# A minibinder against a Bergeyella zoohelcum adhesin domain

The surface in question is a patch of β-strands and neighbouring loops, where polar side chains lie among leucine, isoleucine and tyrosine. It belongs to the auto-transporter adhesin head GIN domain-containing protein of Bergeyella zoohelcum. All structures and binding effects described here are computed predictions, not measurements.

Target sequence: MIKKMLLSTMMVVSGVTMISCNRDDDRINKETENSEIGAISLKEFSLEKTEISVKRGKTEKIRILSGNGNYNYTQNLQVAIINLSKDKEYLEITALQDGGTASTHVTDIKSGKRIKITIHTTK

Starting binder: QSLLEAQVNFLLRFDFDNPKTKRLLRAIKRIVESGKSLKEIIRELERIKKKVEEEKDEFMIHIVEQFIEMAEKMAQ

Modelled complex:
Amino acid sequence: MIKKMLLSTMMVVSGVTMISCNRDDDRINKETENSEIGAISLKEFSLEKTEISVKRGKTEKIRILSGNGNYNYTQNLQVAIINLSKDKEYLEITALQDGGTASTHVTDIKSGKRIKITIHTTK
Amino acid sequence: QSLLEAQVNFLLRFDFDNPKTKRLLRAIKRIVESGKSLKEIIRELERIKKKVEEEKDEFMIHIVEQFIEMAEKMAQ
């Protein structure tokens, strides 16, 4: 996407302010990187899998096996988009283009734990 | 232009197999360009989501959900 959608990437990069808005509370981000702070009653953050292939025009799910209900992630990875299901049990990954690979971190906001996921988009 | 407008214009540049996807994006574009409040925009996007859910098209559902999530974060 970056190479093919330079103008769109610049607009989406300007929308990285939006990603920064997802992390707009710098105080939270700085302290939650020490994931052990405020650990009382916190659930461990884990995902069913950290690598997934998604066919263009389809959506696949990664089950959140355990977590604290509020997650930070990049919603638009150019070749794919990420949403949280309404019940908060799944990350929903929708492929916009084939032939891409994107990696991003999903952060459990309360615990500060981060998991890197890798998304491959296929035909 | 707003982040919602930027996102819908970005998605409109893709070729989608289902032509209903472009019609959906044009409807979203009209909503996000309407000059209405974020609350009203969210309400209209939720209405569109319900319509798309009746058609059982997961791809289009997830597109609308992204706009709702974006608008909700902007309204905070």
């Amino acid at each position: 996407m970056i190479k093919k959608m330079l103008l769109s990437t610049m607009m989406v990069v300007s929308g990285v302010t939006m990603i920064s808005c997802n992390r707009d509370d710098d105080r939270i981000n700085k302290e939650t990187e020490n994931s052990e702070i405020g650990a009382i009653s916190l659930k461990e953050f884990s995902l069913e899998k950290t690598e997934i292939s998604v066919k263009r025009g389809k959506t696949e799910k990664i089950r959140i096996l355990s977590g604290n209900g509020n997650y930070n992630y990049t919603q638009n990875l150019q070749v794919a988009i990420i949403n949280l299901s309404k019940d908060k049990e799944y990350l929903e990954i929708t492929a916009l283009q084939d032939g891409g690979t994107a990696s991003t971190h999903v952060t459990d906001i309360k615990s500060g734990k981060r998991i890197k996921i890798t998304i491959h988009t296929t035909k | 232009q707003s982040l919602l407008e930027a996102q819908v214009n970005f998605l409109l540049r893709f070729d989608f197999d289902n032509p209903k996807t472009k019609r959906l994006l044009r409807a979203i574009k009209r909503i996000v360009e309407s000059g209405k409040s974020l609350k009203e925009i969210i309400r209209e996007l939720e209405r569109i989501k319900k319509k798309v859910e009746e058609e059982k098209d997961e791809f289009m559902i997830h597109i609308v959900e992204q706009f709702i999530e974006m608008a909700e974060k902007m309204a905070q």

The binder is a helical protein of 76 residues, and at the outset it has no reliable placement on the target. Each round makes its mutations in the baseline, the best design so far, and is judged against it.

## Binder helices 1 and 4

Problem, round 1. Would the L3I+H62F variant be predicted to bind less well than the baseline?

Solution. Yes, weaker binding is predicted. One mutation branches a helix 1 side chain nearer the backbone, and the other puts a nonpolar ring on helix 4. Neither design docks convincingly, and the two effects cannot be separated.

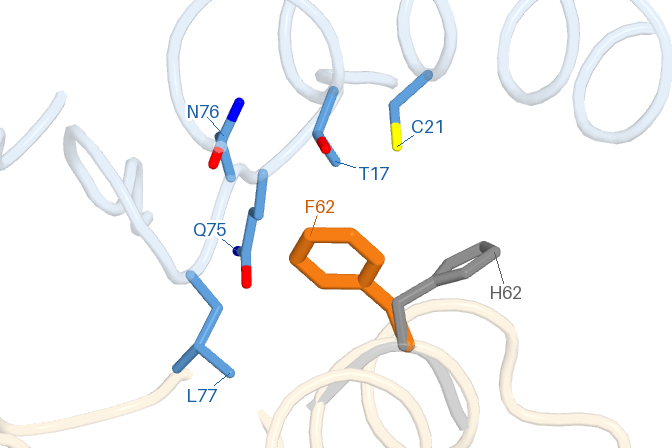
H62F near target T17, C21 and Q75 to L77, with the old binder laid onto the new pose; old side chains are gray, new ones orange and target residues blue. Here and below, any dashes link polar atoms that lie close in one sampled model; some don't hold up in repeat predictions, and the text doesn't count them.

Problem, round 2. Does E69Y leave predicted binding intact?

Solution. No, it impairs it. An aromatic ring replaces a negative charge on helix 4, but the binder's placement remains too uncertain to say why this hurts.

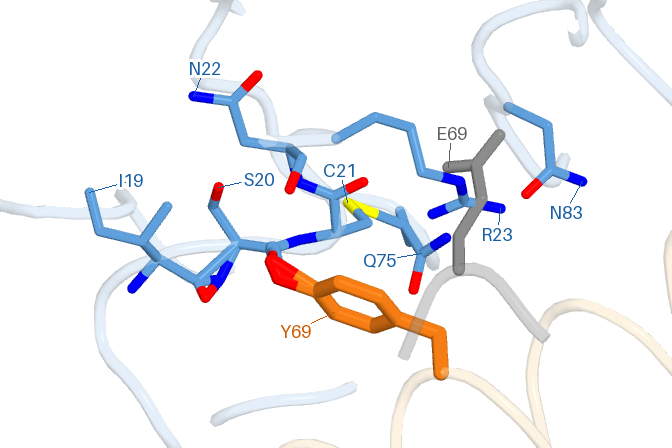
E69Y with target I19 to R23, Q75 and N83.

Problem, round 3. How would you characterise the impact of H62Y on the modelled bound state?

Solution. It is destabilised. Tyrosine can hydrogen-bond, as histidine can, but is bulkier. There are no trustworthy contacts from which to infer a cause.

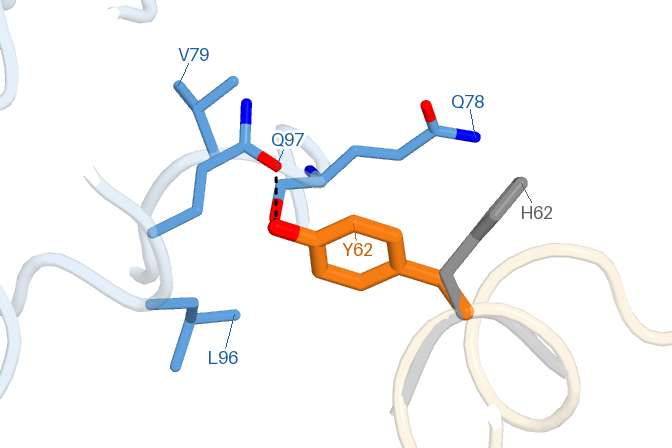
H62Y near target Q78, V79, L96 and Q97, with the old binder laid onto the new pose.

Problem, round 4. Should Q66I be expected to weaken binding?

Solution. Yes, the prediction is weaker. Helix 4 trades an amide for a β-branched hydrocarbon, which generally suits helices less well, though without a settled pose the reason stays open.

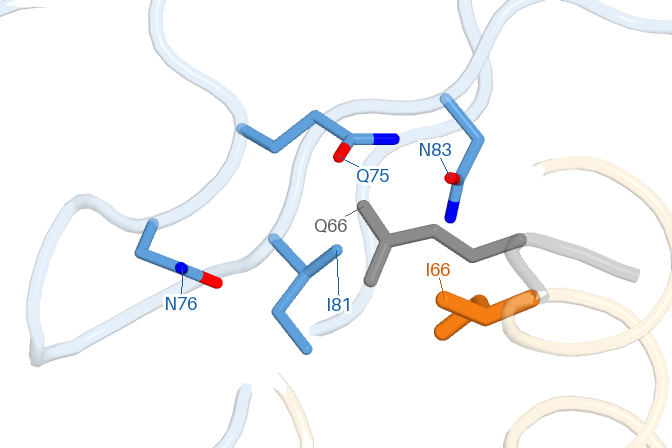
Q66I with target Q75, N76, I81 and N83.

Problem, round 5. Does predicted binding survive Q7L unharmed?

Solution. No, it suffers. Helix 1 becomes more hydrophobic, yet the binder still finds no definite site.

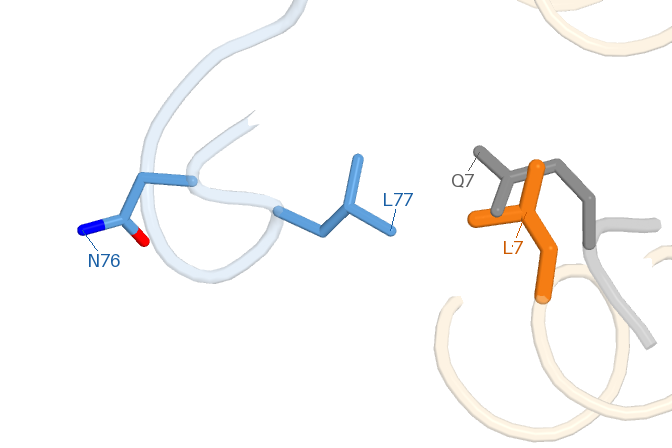
Q7L with target N76 and L77.

Problem, round 6. What does E58D do to the modelled bound state?

Solution. It is essentially unaltered. The helix 4 side chain shortens but keeps its charge, and docking remains uncertain. The starting design is still the baseline.

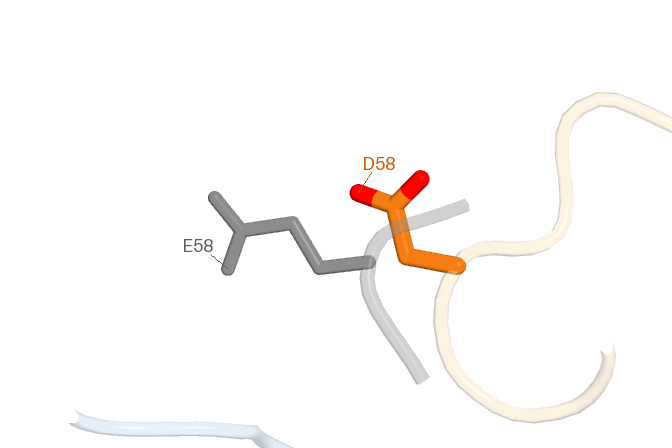
E58D, with no target residue close enough to be drawn.

## Helix 4 and the target surface

Problem, round 7. Would the H62Q variant be predicted to bind less well than the baseline?

Solution. No; far better binding is predicted, and H62Q is carried forward. The binder now has a credible pose. Its Q62 rests against target T59, E92 and T94, hydrogen-bonds to N83 and E92, and also bonds to N83 through the backbone. A flexible amide can donate and accept hydrogen bonds at once, which plausibly suits this polar cluster better than the rings of histidine or tyrosine.

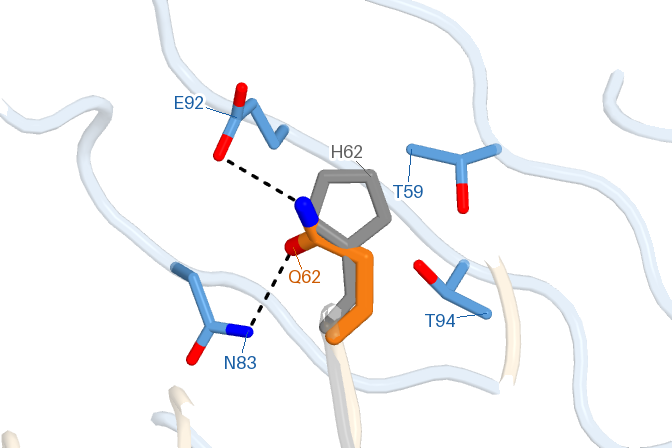
H62Q with target T59, N83, E92 and T94.

Problem, round 8. Does E69Q leave predicted binding intact?

Solution. Yes, and it improves it, so Q69 joins the baseline. Like the glutamate before it, Q69 lies against target N83 and hydrogen-bonds to Y73 and the backbone of L84, although a bond to Q75 is lost. A neutral amide may be cheaper to bury than a carboxylate. Elsewhere, binder K49 no longer sits near the like-charged target K86, which may also help.

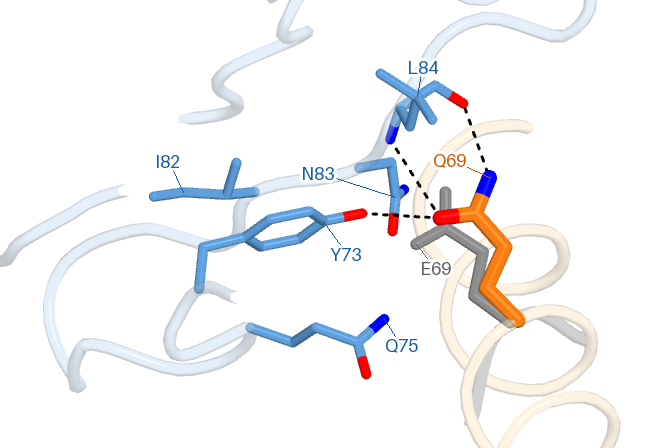
E69Q with target Y73, Q75, I82, N83 and L84.

Problem, round 9. How would you characterise the impact of M70K on the modelled bound state?

Solution. It is greatly destabilised. Binder M70 only grazes target Q75, yet with lysine there the pose becomes unreliable. So light a contact does not explain the loss; perhaps methionine supports the binder's own fold.

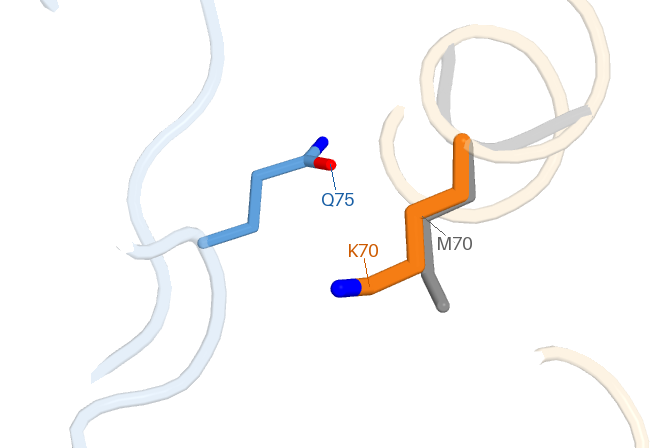
M70K near target Q75, with the variant laid onto the earlier design's pose.

Problem, round 10. Should Q69L be expected to weaken binding?

Solution. Yes, much weaker binding is expected. Leucine still touches target N83 but cannot hydrogen-bond to Y73 or the L84 backbone. Glutamate and glutamine both make those bonds, suggesting that this position needs a polar tip as well as bulk.

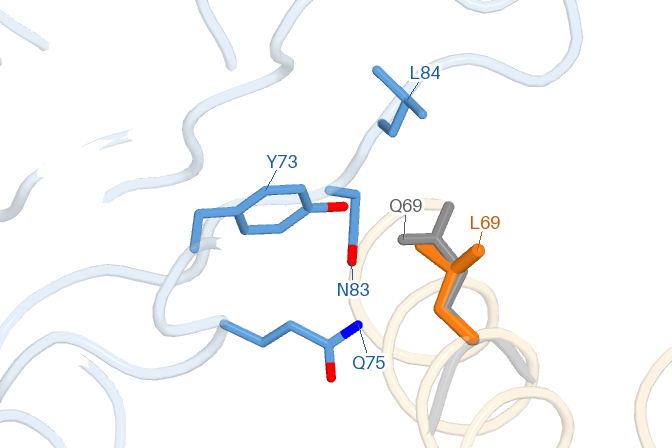
Q69L with target Y73, Q75, N83 and L84, with the old binder laid onto the new pose.

Problem, round 11. Does predicted binding survive Q62S unharmed?

Solution. No, it is badly impaired. Serine keeps the backbone bond to target N83 and forms hydrogen bonds with T59 and T94, but loses glutamine's side-chain bonds to N83 and E92. Polarity alone seems insufficient: the side chain probably needs the length to fill this space and reach those partners.

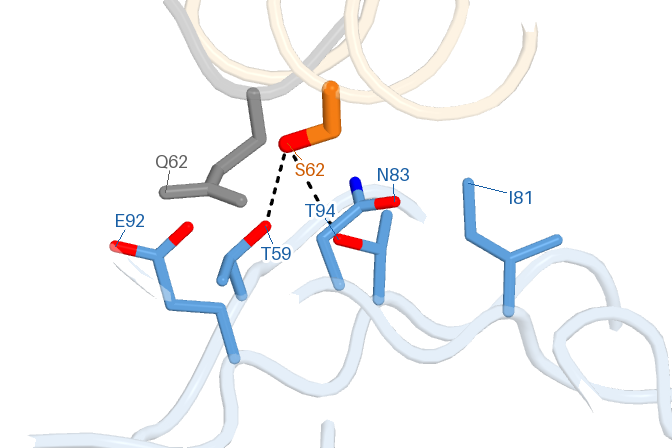
Q62S with target T59, I81, N83, E92 and T94.

## Around the target loops

Problem, round 12. What does F14K do to the modelled bound state?

Solution. It is stabilised, and K14 enters the baseline. In the binder's loop, F14 lies against target L96 and Q97. Lysine keeps the L96 contact and adds hydrogen bonds to Q97 and to both the side chain and backbone of Q78. Its hydrocarbon stem and charged tip seem well matched to a leucine bordered by amides.

Other contacts shift too. Binder Q7 swaps its hydrogen bond to target N76 for one to the Q75 backbone, and binder Q66 goes from leaning on the Q75 side chain to bonding with it.

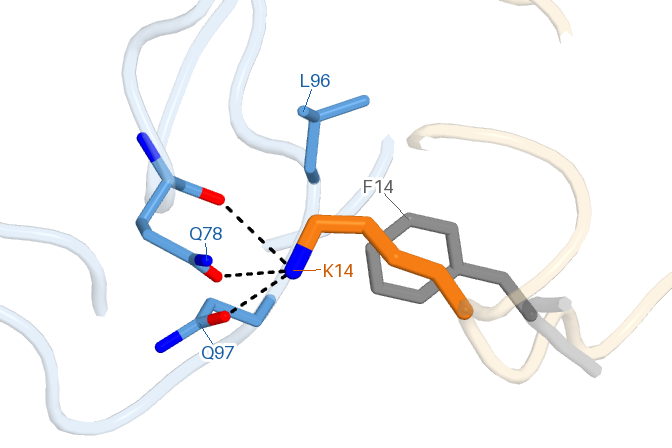
F14K with target Q78, L96 and Q97.

Problem, round 13. Would the F10I+Q66L variant be predicted to bind less well than the baseline?

Solution. No; better binding is predicted, and both mutations are kept. On helix 1, F10 touches target Q78, whereas I10 meets L77. On helix 4, L66 gives up glutamine's hydrogen bonds to target Q75, retains contact with I81 and nestles against Q75 and L77. Binder Q7 and L11 also close in on L77, and binder Q69 now touches target L84.

In exchange, binder Q7 loses its bond to the target Q75 backbone, L11 leaves target L96, and K14 releases target Q97. A hydrophobic cluster around L77 probably outweighs these losses, but neither mutation can be credited alone. The earlier Q66I is no direct comparison, since it involves a different side chain in a binder that has no settled pose.

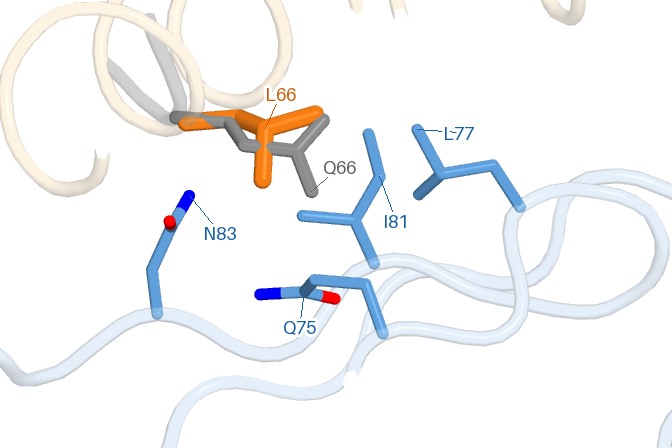
Q66L with target Q75, L77, I81 and N83.

Problem, round 14. Does D15W+Q62F leave predicted binding intact?

Solution. No, it impairs it severely, and the binder sits differently. In the binder's loop, D15 merely brushes target R56, while W15 lies against R56, G57 and L96 and bonds to the L96 backbone. F62 meets target L6, I81, T94 and L96 but loses the hydrogen bonds to N83 and E92. Losing those bonds is a plausible cause, as with serine, though tryptophan may share the blame.

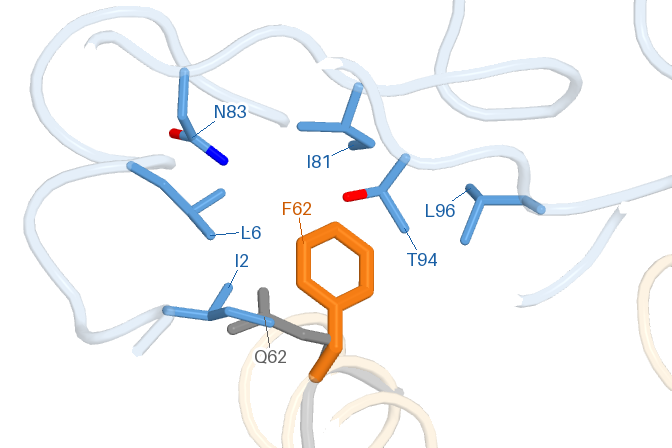
Q62F with target I2, L6, I81, N83, T94 and L96, with the old binder laid onto the new pose.

Problem, round 15. How would you characterise the impact of F59E on the modelled bound state?

Solution. It is greatly destabilised. From helix 4, F59 covers target G57, T94 and L96; with glutamate, no dependable pose remains. Glycine's lack of a side chain leaves room for a flat ring, and a charge is probably a poor substitute on this largely nonpolar spot.

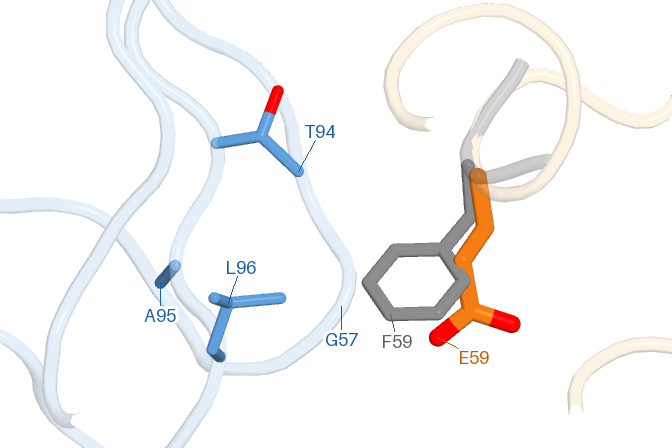
F59E near target G57, T94, A95 and L96, with the variant laid onto the earlier design's pose.

Problem, round 16. Should L11D be expected to weaken binding?

Solution. Yes, far weaker binding is expected. L11 on helix 1 presses against target L77, and the aspartate variant cannot be placed with confidence. A short, charged side chain would both shrink the hydrophobic cluster and be costly to bury in it.

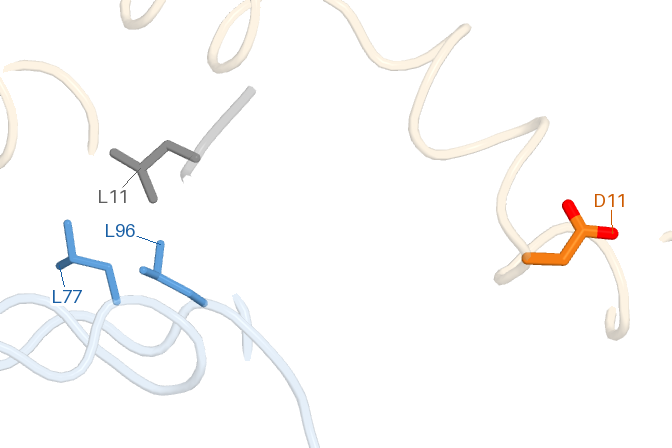
L11D near target L77 and L96, with the variant laid onto the earlier design's pose.

Problem, round 17. Does predicted binding survive D15Y unharmed?

Solution. No, it falls sharply, and the docking becomes uncertain. The faint contact of binder D15 with target R56 does not account for this. Aspartate may shape the binder's loop, or a large ring may not fit the baseline pose. Either would be consistent with the tryptophan variant of round 14.

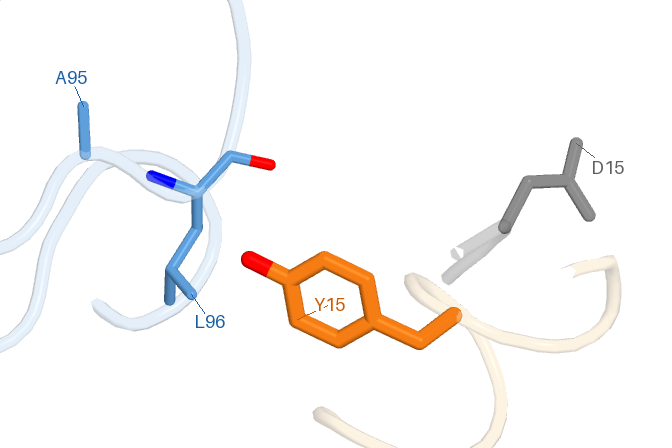
D15Y near target A95 and L96, with the variant laid onto the earlier design's pose.

## Helix 4 beside target N83

Problem, round 18. What does E65K do to the modelled bound state?

Solution. It is about the same, so the baseline stands. Binder E65 rests against target N83, whereas K65 forms a salt bridge with target E92, and binder Q62 gains contact with E92 too. The bridge may only offset the lost N83 contact, since charges near water often gain little by pairing.

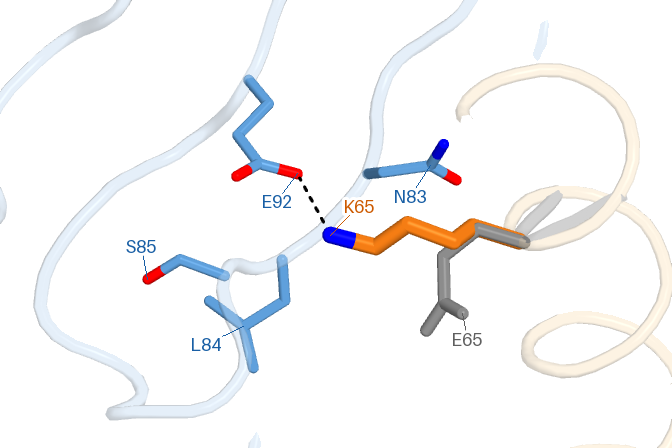
E65K with target N83, L84, S85 and E92.

## What this target wants

The best design is that of round 13, carrying F10I+F14K+H62Q+Q66L+E69Q. It has a confidently modelled interface and is predicted to bind far better than the start.

Final binder: QSLLEAQVNILLRKDFDNPKTKRLLRAIKRIVESGKSLKEIIRELERIKKKVEEEKDEFMIQIVELFIQMAEKMAQ

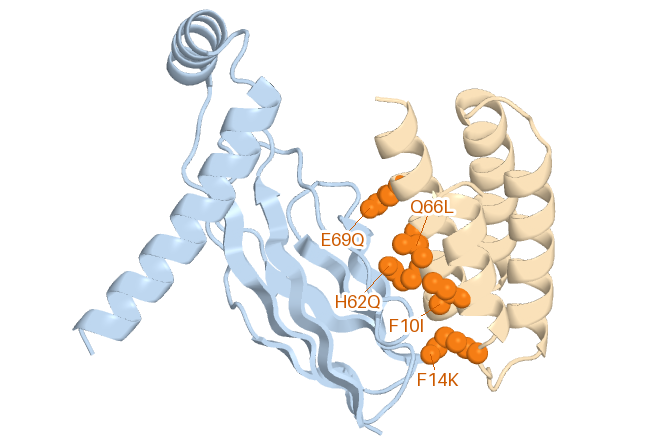
The final complex, with the target pale blue, the binder pale orange and side chains that differ from the start as orange spheres.

Along helix 4, the predictions favour long, neutral amides facing the target's polar groups. Binder Q62 bonds to target N83 and E92, and binder Q69 to target Y73 and the L84 backbone. Further along, binder K73 bonds to the target Y71 backbone, though that position is untested.

They also favour nonpolar cover in two places: binder I10, L11 and L66, assisted by Q7, around target L77, and binder F59 over target G57, T94 and L96. In the binder's loop they favour lysine at 14, which touches target L96 while reaching the Q78 backbone.

The binder changes they argue against are rings or serine at 62, leucine at 69, acids at 11 or 59, lysine at 70 and large aromatics at 15. Position 65 tolerates either charge. Overall, the predictions favour hydrocarbon against the target's nonpolar patches, with polar side chains long enough to reach the hydrogen-bonding partners beside them.